User: The target is a DUF3343 domain-containing protein from Aminiphilus: MPLTSVPWVYALFVTASDGMRLAAELKRRGTACTLCPTPRHLAKSCGLALRFAPEDEAAVRAAASSVAVEARYVREASEERGLAP

The starting minibinder is: NSKLSEKEIKKRILEELELLIEYFRALLKEKEDKEESEIMIKKLESFEKMIKKGSSAEELLEAYEENFGSTENEDIAEMFNILKNLVKELFNN

Structure prediction before any mutation:
């Protein structure tokens, strides 16, 4: 058994085009991320998401700002979904 | 920038293809639409080979429309927008 499942952060997008634009920018910057289907329990947006390690969130947010992509960021299993902000 | 060379456009196309392949490989693990995802990966890899062997911009645009232009899924179609625009940019270069 792995020591632990790796906690992930997902960036979720209004459109898949936005997700692709951010992913391309992150690849050019060398930031580790994975383009993937949106997990079903997080599917309030389009079906494309970006997955990355929590320590990379600042770099991802900076890249998103530089290419004018709006994203929602959700931590895997570390957030109780359904809690009101 | 607005004046990317043909070589730079092709490099960006290859990067987009890698992202799309990554997405469909992740989709394969979910085991829904496995055959469709496998077919899509083969189409993307074939397009990658066309780029690498120096197919003309006209050939690439035609192949793009044939293989990716009739996607019924709105999210999938939107995933291809950057690739489509790069192929069109290559054709206009």
């Amino acid at each position: 058994m792995p020591l632990t499942s790796v906690p992930w952060v997902y960036a979720l997008f209004v459109t898949a085009s936005d997700g692709m634009r951010l992913a391309a920018e992150l690849k050019r910057r060398g930031t580790a991320c994975t383009l993937c289907p949106t997990p079903r329990h997080l599917a309030k947006s389009c079906g494309l998401a970006l997955r990355f390690a929590p320590e990379d969130e600042a770099a991802v947010r900076a890249a998103a700002s530089s290419v004018a992509v709006e994203a929602r960021y959700v931590r895997e299993a570390s957030e109780e979904r359904g809690l009101a902000p | 920038n607005s004046k990317l060379s043909e070589k730079e456009i092709k490099k960006r196309i290859l990067e987009e293809l890698e992202l799309l392949i990554e997405y469909f490989r992740a989709l394969l693990k979910e085991k829904e639409d496995k055959e469709e995802s496998e077919i899509m990966i083969k189409k993307l890899e074939s397009f990658e080979k066309m780029i690498k062997k120096g197919s003309s911009a006209e050939e690439l645009l035609e192949a793009y429309e044939e293989n990716f232009g009739s996607t019924e899924n709105e999210d999938i179609a939107e995933m291809f927008n950057i690739l489509k625009n790069l192929v069109k940019e290559l054709f206009n270069n």

Where do they meet?

Model: Binder helices 1 and 4 cover a target helix running through A16 to R28, the strand T34–P37, and nearby G47 and L48. All structures and outcomes here are computed, with no experimental confirmation.

User: If M79H goes into the binder, is the predicted complex more or less stable?

Model: Far less stable. In helix 4, M79 rests against target M20 and L48. Histidine has no reliable modelled pose, probably because a polar ring suits that greasy patch poorly.

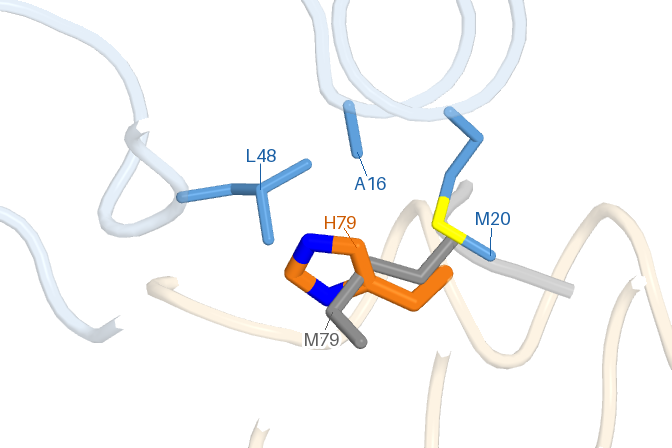
M79H near target A16, M20 and L48, with the old side chain gray, the new orange and target residues blue. Here and below, any dashes link polar atoms that lie close in one sampled model; the text follows the consensus of the predictions, so the two can differ.

User: Does L19V tighten or loosen the modelled complex?

Model: It loosens it greatly. From helix 1, L19 touches target M20, A23, A24 and K27. Shorter valine may not span them, and the pose becomes uncertain.

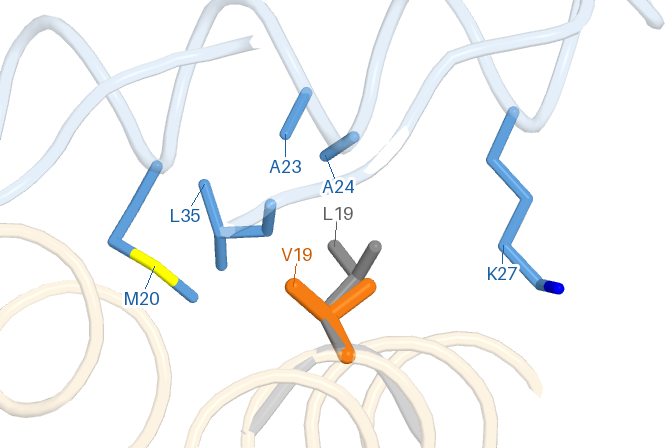
L19V overlaid on the earlier pose, near target M20, A23, A24 and K27.

User: Is E32Q predicted to hold the target more firmly than the current lead does?

Model: No, much less firmly. Loop residue E32 forms a salt bridge with target R40. Neutral glutamine cannot, which may explain the uncertain docking.

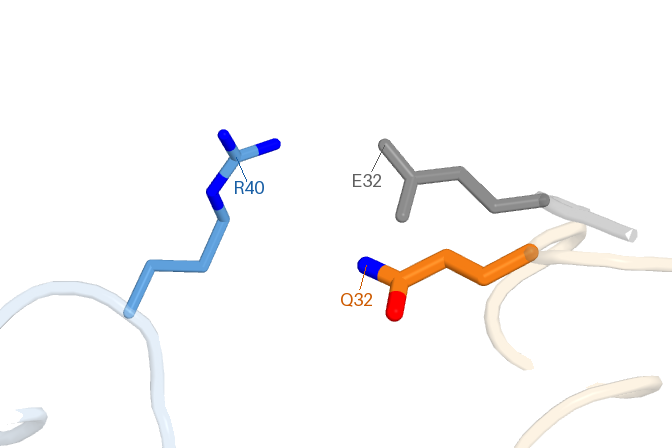
E32Q overlaid on the earlier pose, near target R40.

User: Is the E78Y candidate a poorer binder in the model?

Model: Yes, far poorer. E78, in helix 4, lies against target A16. Tyrosine leaves the placement unresolved, perhaps because that spot favors glutamate's carboxylate.

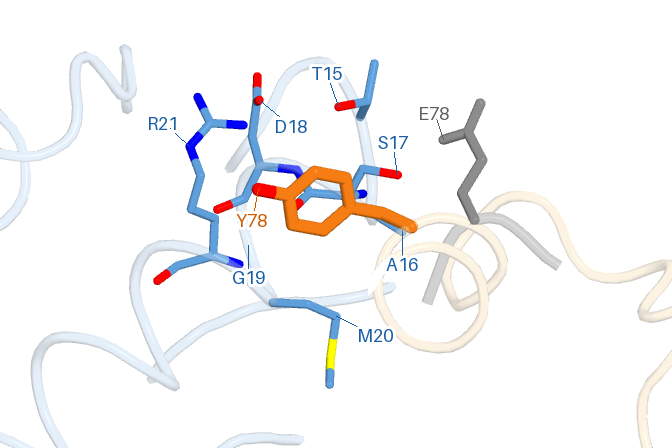
E78Y overlaid on the earlier pose, near target T15 through R21.

User: What happens to predicted stability with L27W+D75L?

Model: It falls sharply. Binder L27 contacts target P37, while D75 hydrogen-bonds to target G47's backbone. Tryptophan adds bulk and leucine cannot make that bond, so either could explain the unreliable pose.

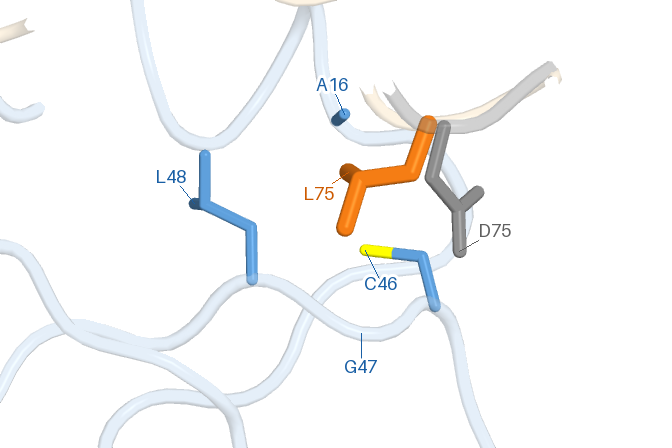
D75L overlaid on the earlier pose, near target C46, G47 and L48.

User: Does I82L tighten or loosen the modelled complex?

Model: Neither; it is about unchanged, so the starting design remains the lead. In helix 4, I82 touches target M20 and R21, whereas leucine makes no lasting contact. That packing seems dispensable.

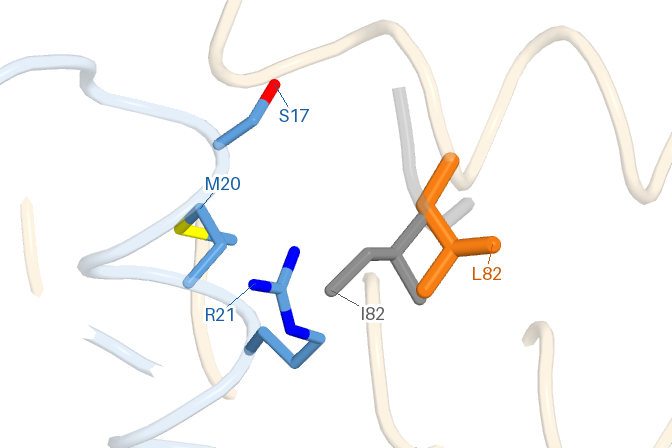
I82L near target S17, M20 and R21.

User: Is E30V+E78Q expected to grip more firmly?

Model: No, far less firmly. Binder E30 lies against target P37, and E78 against target A16. Both swaps remove a negative charge and no clear pose emerges, but their effects cannot be separated.

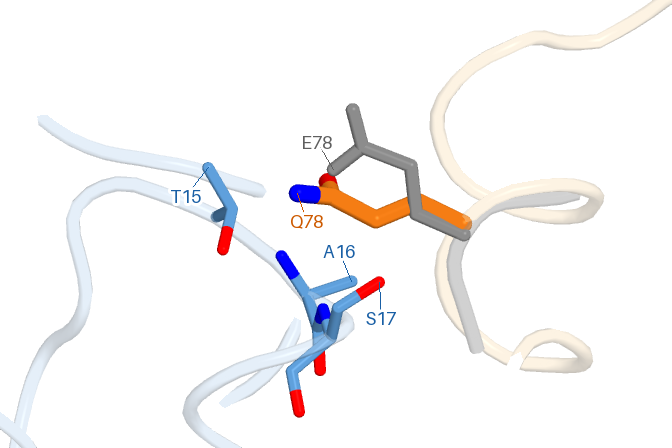
E78Q overlaid on the earlier pose, near target T15, A16 and S17.

User: Is A26V a poorer predicted binder than the current lead?

Model: Yes, much poorer. A26, in helix 1, touches target C36. Valine branches right beside the backbone, which helices tend to dislike, and that might be why its docking is uncertain.

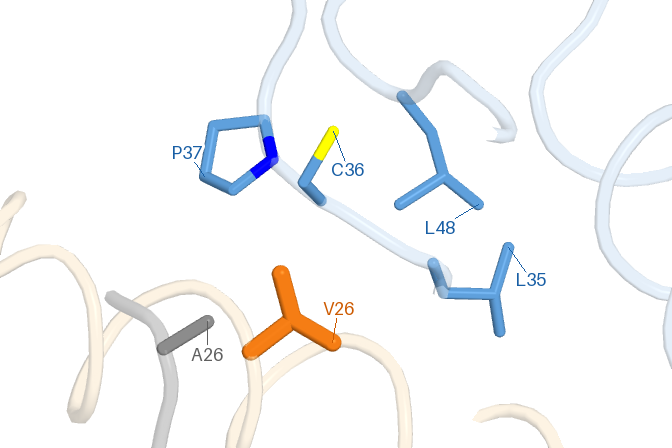
A26V near target L35, C36, P37 and L48.

User: With E16G+E18K, is the computed complex more or less stable?

Model: Far less stable, without a dependable pose. Binder E16 only grazes target M20 and A24, while E18 forms a salt bridge with target K27. Glycine may weaken helix 1, and lysine may repel that target lysine.

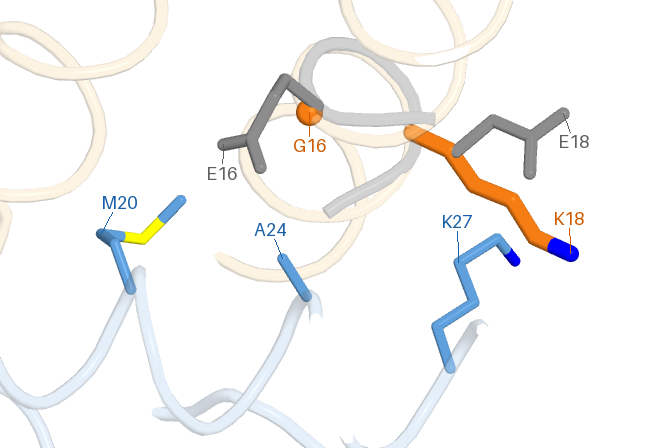
E16G+E18K overlaid on the earlier pose, near target M20, A24 and K27.

User: Does L20Q+D75L tighten or loosen things in the model?

Model: It loosens them greatly, leaving the pose uncertain. Glutamine makes binder L20's contact point with target M20 polar, and leucine removes D75's bond to target G47. Both D75L candidates fare badly, but neither isolates that swap.

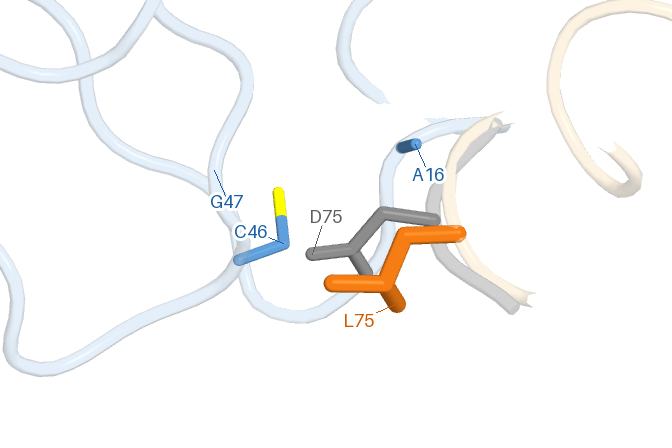
D75L overlaid on the earlier pose, near target A16, C46 and G47.

User: Does E78L give a firmer predicted hold?

Model: No, a much weaker one. Glutamate's contact with target A16 gives way to uncertain docking. Tyrosine, glutamine and leucine all lack the carboxylate, suggesting that it matters more than size.

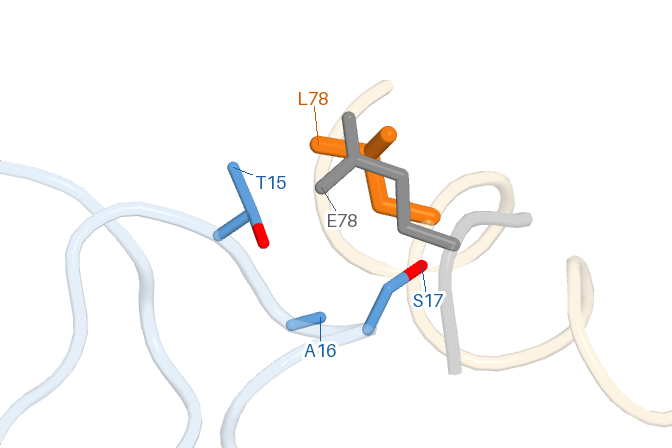
E78L near target T15, A16 and S17.

User: Is E38K+I82D a poorer binder in the model?

Model: No, it is better and becomes the current lead. Position 38, in binder helix 2, has no persistent target contact before or after. Aspartate gives up I82's contacts with target M20 and R21 without steady replacements. The contacts do not explain the gain, and neither swap can be credited alone.

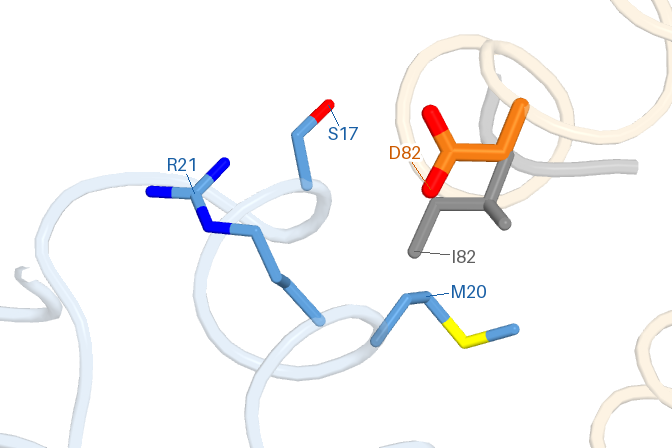
I82D near target S17, M20 and R21.

User: If A26L joins those swaps, is the predicted complex more or less stable?

Model: More stable, making this the current lead. Like alanine, leucine touches target C36. It may fill the space better while suiting a helix more than valine does, although A26V was made in the starting design.

Elsewhere, binder D82 gains a salt bridge with target R21, and E18 settles against target K27. Binder E22 loses its packing and backbone hydrogen bond with target L35, and E30 leaves target P37.

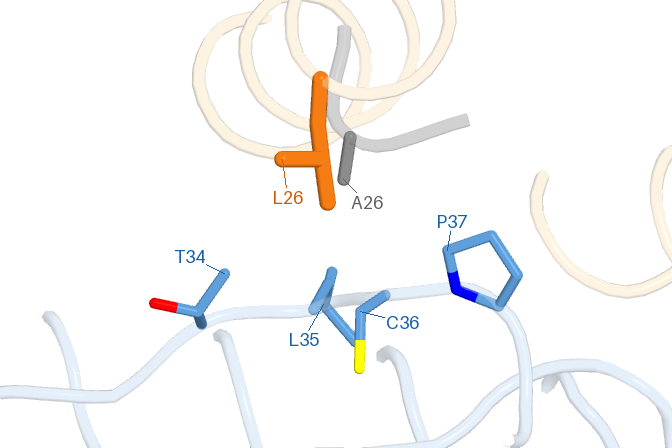
A26L near target T34, L35, C36 and P37.

User: In this lead, does L19V tighten or loosen the modelled complex?

Model: It loosens it greatly again. Binder L19 here touches target L35 as well as M20, A23, A24 and K27. Valine gives no trustworthy pose, reinforcing the inference that reach matters.

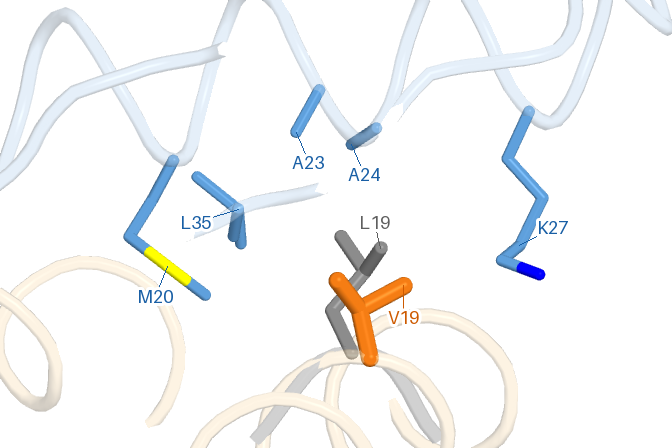
L19V overlaid on the earlier pose, near target M20, A23, A24, K27 and L35.

User: Is E15Y+E22S predicted to bind more firmly than the current lead?

Model: No, far less firmly. In helix 1, E15 forms a salt bridge with target R28, and E22 with target K27. Neither replacement is charged, so either loss could underlie the unresolved docking.

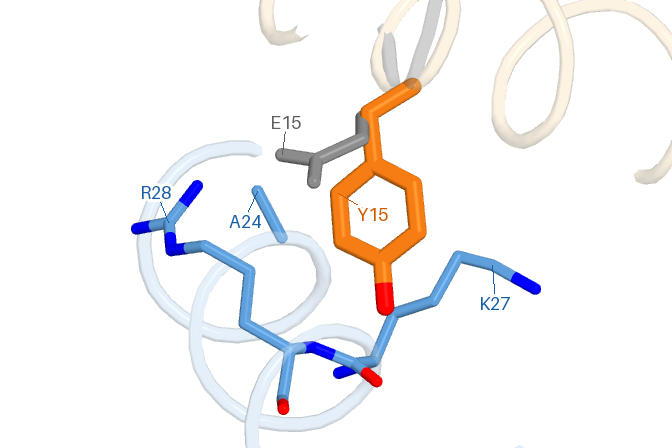
E15Y overlaid on the earlier pose, near target A24, K27 and R28.

User: Is I76V+M79H a poorer predicted binder?

Model: Yes, far poorer, with no reliable pose. Binder I76, in helix 4, has no regular target contact, while M79 meets target M20 and L48. Histidine alone was very damaging earlier, making it the likelier cause.

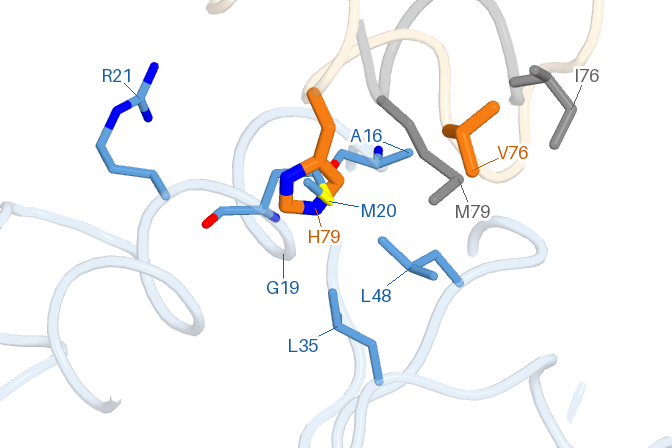
I76V+M79H overlaid on the earlier pose, near target M20, L35 and L48.

User: Which design comes out best?

Model: A26L+E38K+I82D has a confidently modelled interface and is predicted to bind far better than the start. Its sequence is: NSKLSEKEIKKRILEELELLIEYFRLLLKEKEDKEESKIMIKKLESFEKMIKKGSSAEELLEAYEENFGSTENEDIAEMFNDLKNLVKELFNN

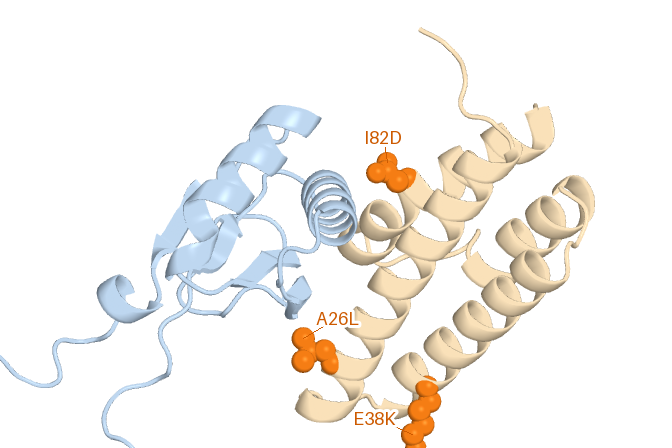
The final complex, with the target pale blue, the binder pale orange and changed side chains as orange spheres.

User: What does this target want from a binder?

Model: The predictions favor a hydrophobic center: binder L19 against the target helix, M79 against target M20 and L48, and L26 against target C36. Binder L20, Y23 and L27 extend that surface, though none is changed alone.

Around it, they favor acidic side chains: binder E15 facing target R28, E18 and E22 facing target K27, and D82 facing target R21. In the final model, binder D75 and E78 hydrogen-bond to the backbone of target G47 and A16. Among these acids, only E78 has support from single swaps. Binder E32 also seems worth keeping, although its bridge to target R40 is absent from the final interface.

The predictions argue against valine at binder 19 or 26, histidine at 79, and stripping the charge from 32 or 78.